# Minibinder swaps against an NmrA-like domain-containing protein from Actinomycetes

Target sequence: MVFQSSVGAEKRHGAGEIDGLAATEVALDRLGIAVTHLRCGFFFTNLLFEAESIAAGLLRTVLPSDHPMSWVAPRDIAEVAAMTLLNSEWSGRRVQAVHGPADLTWAQVAAILADETGSDLRVERISDEEMAAQYRAAGMPPAMAEAVLEMSTGLRDGFIPEQPRSVVTTTPTSLRSWIRDELLPVL

Starting binder: MAGKIFVFRNKKGNKYPLIVNGEVASDVIEALDKNKDKKGTDLDLVEDIEDDEDDDDFDVDDILDLLDS

Predicted complex (target, then binder):
Amino acid sequence: MVFQSSVGAEKRHGAGEIDGLAATEVALDRLGIAVTHLRCGFFFTNLLFEAESIAAGLLRTVLPSDHPMSWVAPRDIAEVAAMTLLNSEWSGRRVQAVHGPADLTWAQVAAILADETGSDLRVERISDEEMAAQYRAAGMPPAMAEAVLEMSTGLRDGFIPEQPRSVVTTTPTSLRSWIRDELLPVL
Amino acid sequence: MAGKIFVFRNKKGNKYPLIVNGEVASDVIEALDKNKDKKGTDLDLVEDIEDDEDDDDFDVDDILDLLDS
Repeated sequence: MVFQSSVGAEKRHGAGEIDGLAATEVALDRLGIAVTHLRCGFFFTNLLFEAESIAAGLLRTVLPSDHPMSWVAPRDIAEVAAMTLLNSEWSGRRVQAVHGPADLTWAQVAAILADETGSDLRVERISDEEMAAQYRAAGMPPAMAEAVLEMSTGLRDGFIPEQPRSVVTTTPTSLRSWIRDELLPVL
Repeated sequence: MAGKIFVFRNKKGNKYPLIVNGEVASDVIEALDKNKDKKGTDLDLVEDIEDDEDDDDFDVDDILDLLDS
């Protein structure tokens, strides 16, 4: 079988919403069936929630603007999942990280967005408390706001993926091509 | 995010569960369809189950039941 997990599930705790995926990995491993866990990077499609921020020319993050992270297209995750299901040569428990073509900082993401939208776009680092307050103001329940925030804060300090970027973990869809094909049509 | 459970079956009757979020689900089915002729082992979708919307985790033991049918 194939399970869509996340980068950060290997931490097992203190990564907010990712902790549910970590618990699912552990539970599936106990079934005694062949399983591949796809530990995916941060989805490009999360930028759909930033449409208003992009229009306002300001992205906010709790991460340092020079902090690199794994980004990936959901369609590339789907291709890896399909190819894993069709491959009969593997067995037992496997982990397959799924990274996009480059690790990107929020500063780099903002620069690419600015180029493609033809607008000025800045990145502001805000406090954890300010970000949690913004999530709640957007209608997110307090417990959910804390869990979503912890996905960033739980991986911000010294976390290294078990499977880093390599030829076997890298997928082809760039952020720039995804912005052109998927984001610009809905802005 | 709601997860979706899919069960595929090959021509021999072997079952292959997939658990993905809703964003990825249709793209997996499309990618499987594109690759059917390349391996000579087609995977057909035989079951789909959405996760519970109440934020409760699905019971992973249900995977064993899906495999035993």

All structures and binding effects described here were predicted by computation, not measured in a laboratory.

## The paired strands

Following Pro17→Ile + Asn21→Gln in the starting binder, which served as the initial template, predicted binding was essentially unaltered. Both positions lay on the binder's second strand and kept their backbone hydrogen bonds to target Val2 and Gln4, bonds that need no particular side chain. Gln21 added packing against target Gln4 and Phe43, but hydrophobic contacts with target Leu28 and Leu85 lapsed elsewhere. The template was retained.

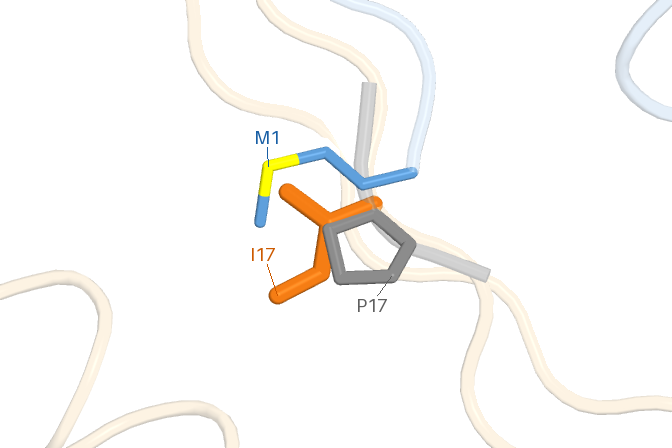
Pro17→Ile beside target Met1, with the old side chain in gray, the new one in orange and the target in blue. Throughout, dashed lines are the polar contacts of just the one model drawn; only those that persist from model to model count as bonds in the text.

In this binder, Asn21→Ala + Lys39→Arg did not appreciably alter predicted binding. Ala21 still bonded to target Gln4 through its backbone, suggesting that the asparagine side chain was dispensable. On the first helix, Arg39 touched target Met83 where lysine had touched Leu86. Neither swap was kept.

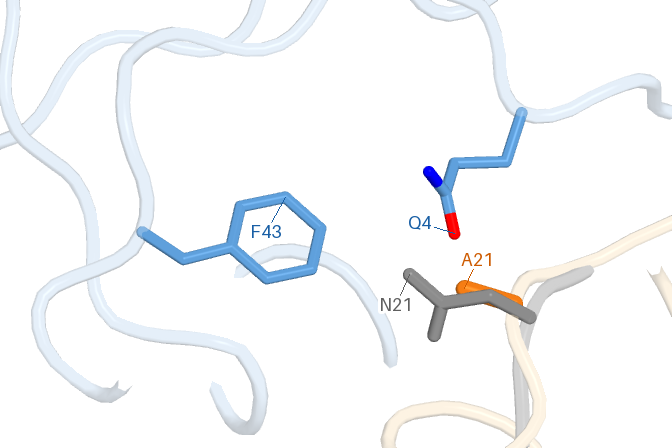
Asn21→Ala with target Gln4 and Phe43.

The binder was altered by Leu18→Trp + Asn21→Tyr + Leu43→Phe + Asp61→Asn. Its predicted grip was thereby greatly loosened. The mutant could not be placed reliably on the target, so its contacts were unknown. In the template, Leu18 lay against target Val2 and Leu85, and loop residue Leu43 against target Leu85 and Leu86. Aromatic rings may have crowded this patch, though no single swap could be blamed.

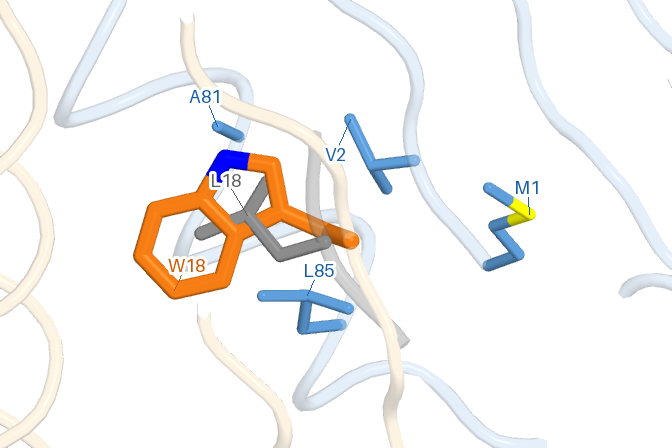
Leu18→Trp with target Met1, Val2, Ala81 and Leu85.

Modelling of Leu18→Phe + Val20→Ile indicated severely impaired binding, again without a trustworthy bound arrangement. Both swaps enlarged side chains on the pairing strand, where Val20 had rested against target Gln4. Since both were hydrophobic replacements, shape was a likelier problem than polarity.

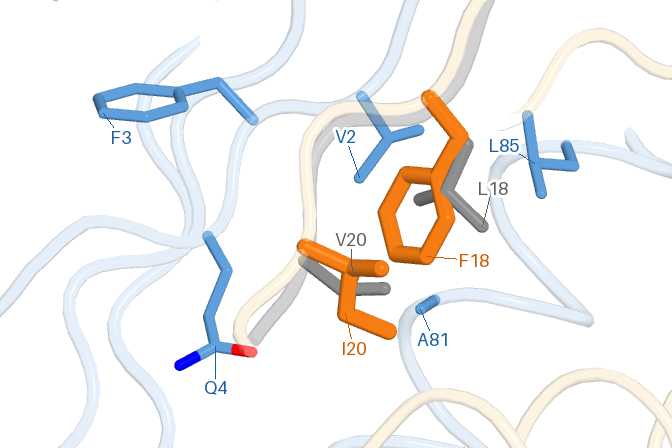
Leu18→Phe + Val20→Ile with target Val2, Phe3, Gln4, Ala81 and Leu85.

Engineered into the template, Leu18→Arg + Val20→Thr sharply loosened predicted binding. Arg18 left target Val2, reaching Trp90 and the backbone of Thr84, Leu85 and Asn87 on the target. Thr20 bonded to the backbone of target Val2 instead of lying against Gln4, while binder Pro17 lost its hold on target Met1 and Val2. The new hydrogen bonds apparently did not repay the disturbed strand pairing.

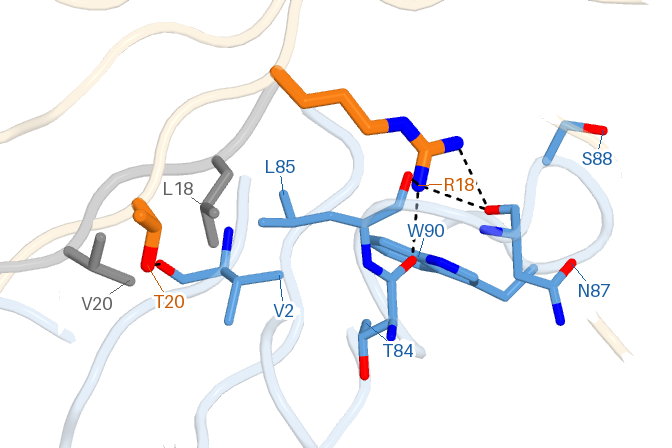
Leu18→Arg + Val20→Thr, with the old binder laid onto the new pose, near target Val2, Thr84, Leu85, Asn87 and Trp90.

## The hydrophobic patches flanking the strands

Following Phe8→Trp + Ile19→Val + Ala31→Leu + Leu32→Ala, predicted binding was reduced. Val19 preserved the strand's hydrogen bonds but no longer reached target Met1 or Leu28, and Ala32 gave up leucine's contacts with target Ala82, Leu85 and Leu86. Trp8, on the first strand, spread over those same residues as binder Leu43 withdrew, and Leu31 stayed against target Glu79. Shortening the hydrophobic side chains plausibly cost more than tryptophan restored.

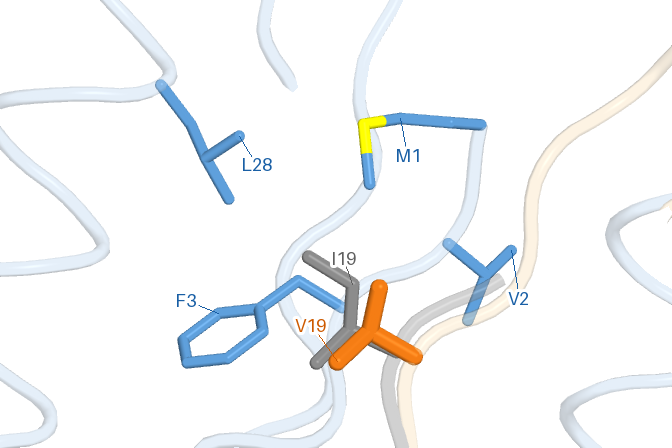
Ile19→Val with target Met1, Val2, Phe3 and Leu28.

In this binder, Gly3→Tyr + Leu32→Phe boosted predicted binding. Glycine had offered the target no lasting contact, whereas Tyr3, on the first strand, lay against target Phe3, Gln4 and Leu21 and hydrogen-bonded to the Gln4 backbone. On the first helix, Phe32 covered target Leu85 and Leu86 but lost Ala82. Both rings suited their nonpolar neighbours, although their contributions were not separated. This mutant became the template.

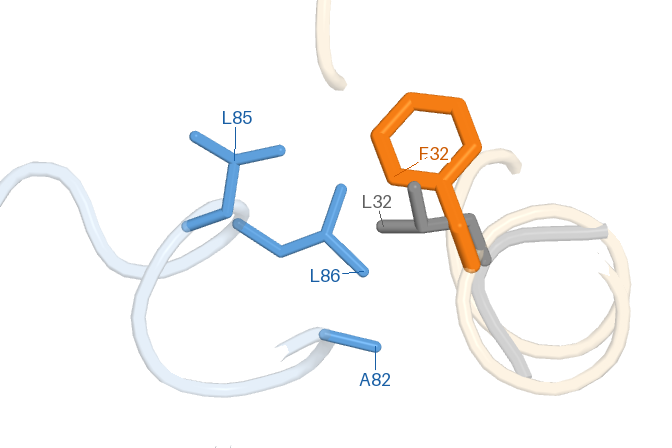
Leu32→Phe with target Ala82, Leu85 and Leu86.

The binder was altered by Tyr3→His + Asp57→Glu. Its predicted grip was kept much as it was. His3 only grazed target Leu21, and loop residue Glu57 lost aspartate's contact with target Gly20. Binder Ile63 and Leu67 meanwhile met target Leu31 and Ile33. Either these gains compensated or the tyrosine contacts mattered less than they appeared to. The template kept Tyr3 and Asp57.

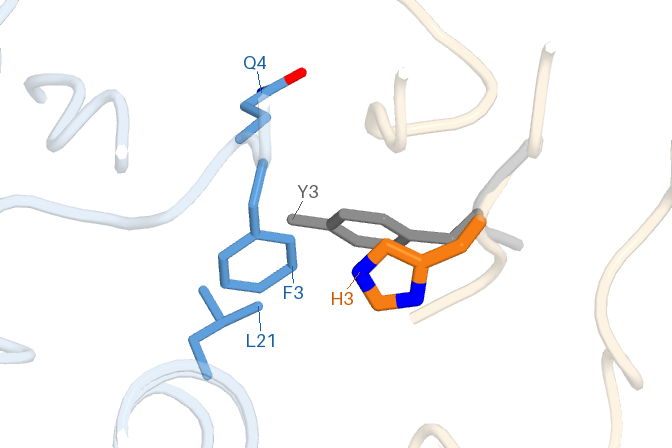
Tyr3→His with target Phe3, Gln4 and Leu21.

## The third strand and its loop

Modelling of Glu53→Met + Asp55→Glu + Asp57→Gly + Phe58→Ile indicated improved binding. Glu53 had made no stable contact, but Met53, on the third strand, settled against target Phe3, Gly20, Leu21 and Thr24, a largely nonpolar surface suited to a flexible, uncharged side chain. Ile58 kept phenylalanine's contact with target Thr24 and added a backbone hydrogen bond to it, while Glu55 and Gly57 only skimmed that helix. Methionine was a plausible contributor but was not tested alone. All four swaps entered the template.

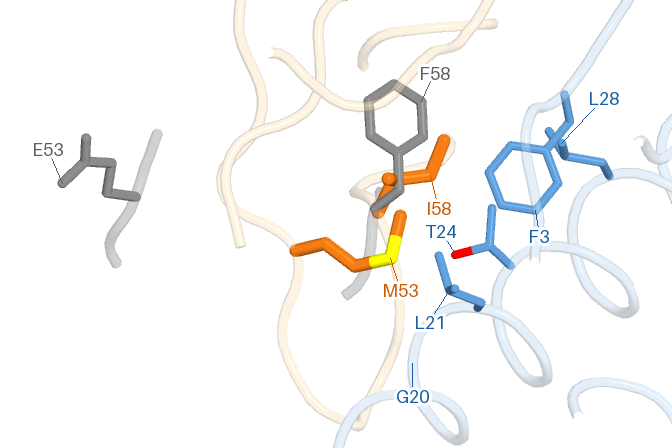
Glu53→Met + Phe58→Ile, with the old binder laid onto the new pose, near target Phe3, Gly20, Leu21, Thr24 and Leu28.

## The first helix and its surroundings

Engineered into the template, Pro17→Gly + Glu23→Val + Phe32→Leu + Met53→Arg loosened predicted binding. Arg53 abandoned the patch that methionine had covered, and Gly17 kept its backbone bond but lost target Met1. Val23 exchanged glutamate's hydrogen bond to target Thr45 for packing against Thr45 and Pro74, and Leu32 regained target Ala82. The loss was consistent with position 53 needing a nonpolar residue, though any of the swaps could have contributed.

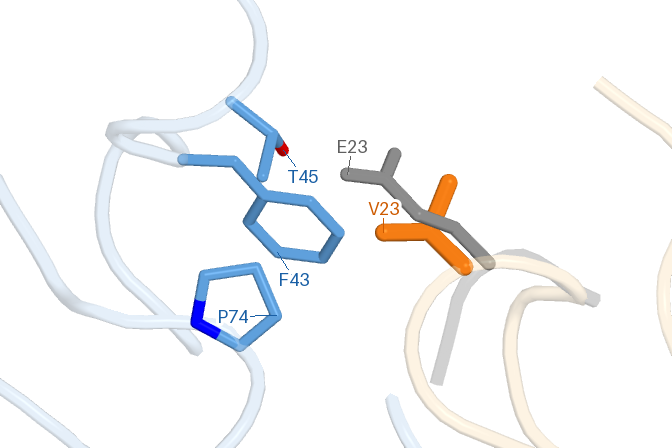
Glu23→Val with target Phe43, Thr45 and Pro74.

Following Glu23→Trp + Val24→Glu, predicted binding was reduced. Val24 had nestled among target Phe43, Pro74, Ile77 and Ala78, and glutamate held none of them, probably because burying a charge there was costly. Trp23 turned toward target Ile77, Ala78 and Ala81, partly taking valine's place but forfeiting the hydrogen bond to target Thr45.

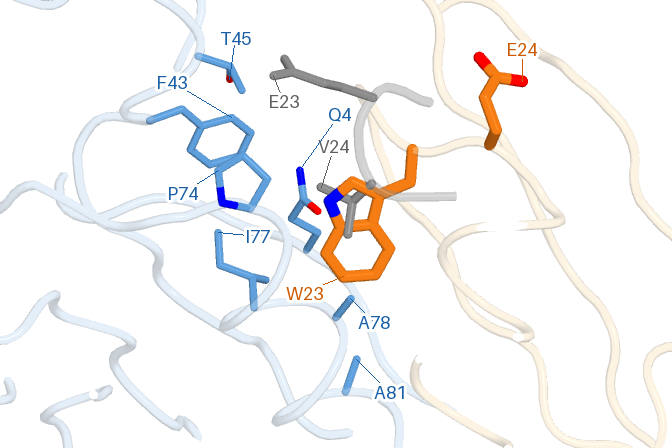
Glu23→Trp + Val24→Glu with target Phe43, Thr45, Pro74, Ile77, Ala78 and Ala81.

In this binder, Phe8→Tyr + Asp27→Pro left predicted binding about the same. Tyr8 preserved the ring's contact with target Leu85. Pro27 merely brushed target Arg75, against which aspartate had rested, suggesting that this contact contributed little, even though proline usually strains a helix. The template was unchanged.

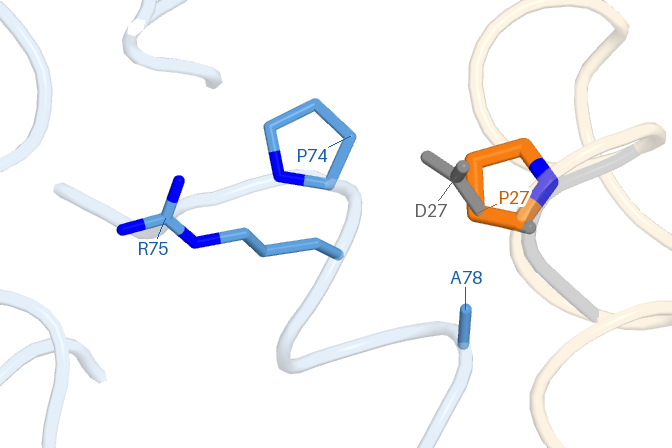
Asp27→Pro with target Pro74, Arg75 and Ala78.

## Around target Val2 and Leu85

The binder was altered by Phe8→Met + Leu43→Val. Its predicted grip was thereby loosened. Met8 still touched target Leu85 and added Leu86, position 43 remained marginal, and binder Ile19 lost target Met1. These modest changes did not clearly explain the result; the larger original side chains may have supported the binder's own core.

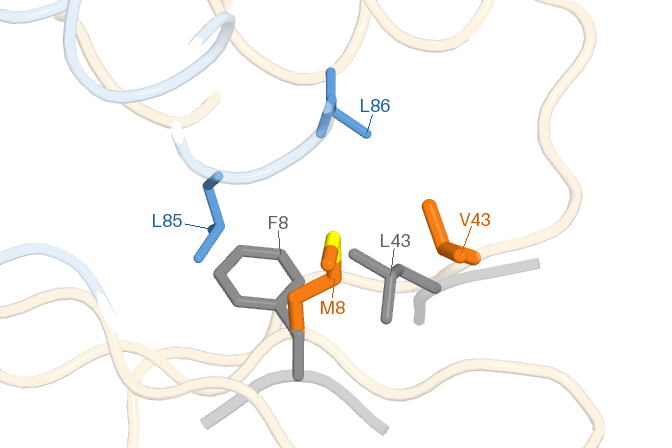
Phe8→Met + Leu43→Val with target Leu85 and Leu86.

Modelling of Leu18→Asn + Ile19→Met + Glu23→Trp + Asp54→Leu indicated greatly impaired binding. Asn18 replaced hydrophobic contact with target Val2 by a hydrogen bond to its backbone, and binder Pro17 came away from target Met1 and Val2, as it had in the Arg18 mutant. Met19 missed target Leu28, Trp23 lost the bond to target Thr45, and loop residue Leu54 found no partner. A polar residue at position 18 may again have unsettled the strand pairing.

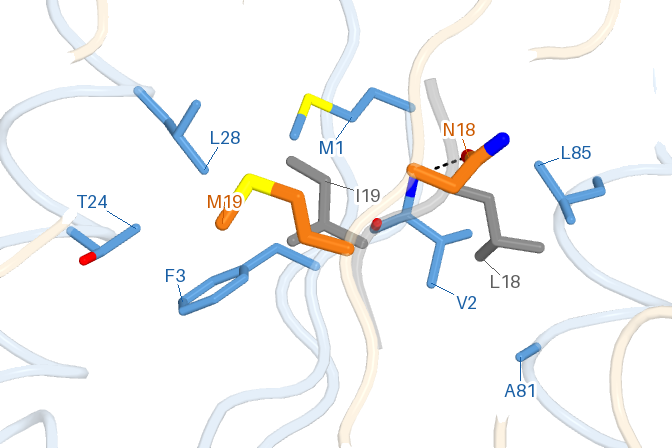
Leu18→Asn + Ile19→Met with target Met1, Val2, Phe3, Leu28 and Leu85.

Engineered into the template, Tyr3→Arg + Leu18→Met + Phe32→Leu + Ile58→Val weakened predicted binding. Arg3 hydrogen-bonded to target Gln4 but left Phe3 and Leu21, and binder Met53 lost target Phe3 and Thr24. Met18, Leu32 and Val58 kept their predecessors' contacts, with Met18 also reaching target Ala81 and Leu32 target Ala82. Thinner coverage around target Phe3 was therefore a plausible cause.

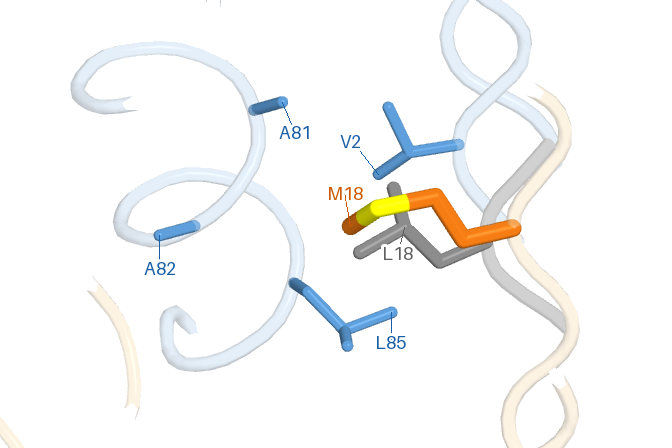
Leu18→Met with target Val2, Ala81, Ala82 and Leu85.

Following Leu18→Phe + Phe32→Arg, predicted binding was greatly reduced. Phe18 was accommodated against target Val2, Ala81 and Leu85, but Arg32 made only glancing contact with target Ala82 and Leu86. Replacing a ring with a charge beside the target's leucines probably hurt, although Phe18 had also been present in an earlier mutant that fared very poorly.

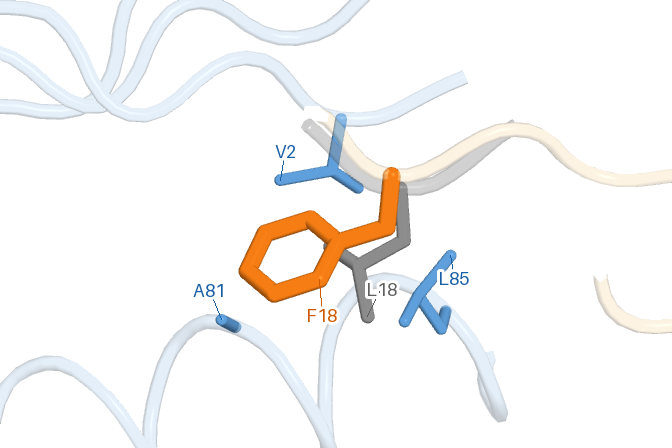
Leu18→Phe with target Val2, Ala81 and Leu85.

## The overall best design

The best design carried Gly3→Tyr + Leu32→Phe + Glu53→Met + Asp55→Glu + Asp57→Gly + Phe58→Ile. Its interface was modelled with confidence, and its predicted binding was far better than that of the starting binder.

Final binder: MAYKIFVFRNKKGNKYPLIVNGEVASDVIEAFDKNKDKKGTDLDLVEDIEDDMDEDGIDVDDILDLLDS

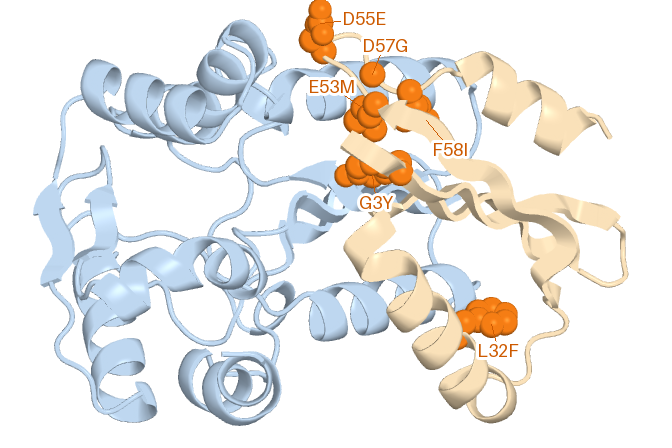
The final complex, with the target in pale blue, the binder in pale orange and side chains that differ from the start as orange spheres.

## What the predictions favored for this target

The predictions favored a binder strand paired with target Val2 and Gln4, flanked by well-fitted hydrophobic side chains. Leu18 met target Val2 and Leu85, and every mutant that replaced it fared worse, although each carried other swaps. Ile19 covered target Met1, Phe3 and Leu28. On the first helix, the favored arrangement put a compact nonpolar residue at 24, near target Phe43 and Ile77, a large one at 32, against target Leu85 and Leu86, and a hydrogen-bonding glutamate at 23, beside target Thr45. An aromatic ring at 8 also suited target Leu85.

The gains came with extending the interface over target Phe3, Leu21 and Thr24, through Tyr3, Met53 and Ile58, though always alongside other swaps. Positions 21 and 27 appeared tolerant, as did isoleucine at 17 and histidine at 3. The changes to avoid, judging from these combined mutants, were charges at 24, 32 or 53, polar or aromatic residues at 18, and shortened side chains at 19 or 32. New hydrogen bonds did not appear to compensate for lost hydrophobic contact or disrupted strand pairing.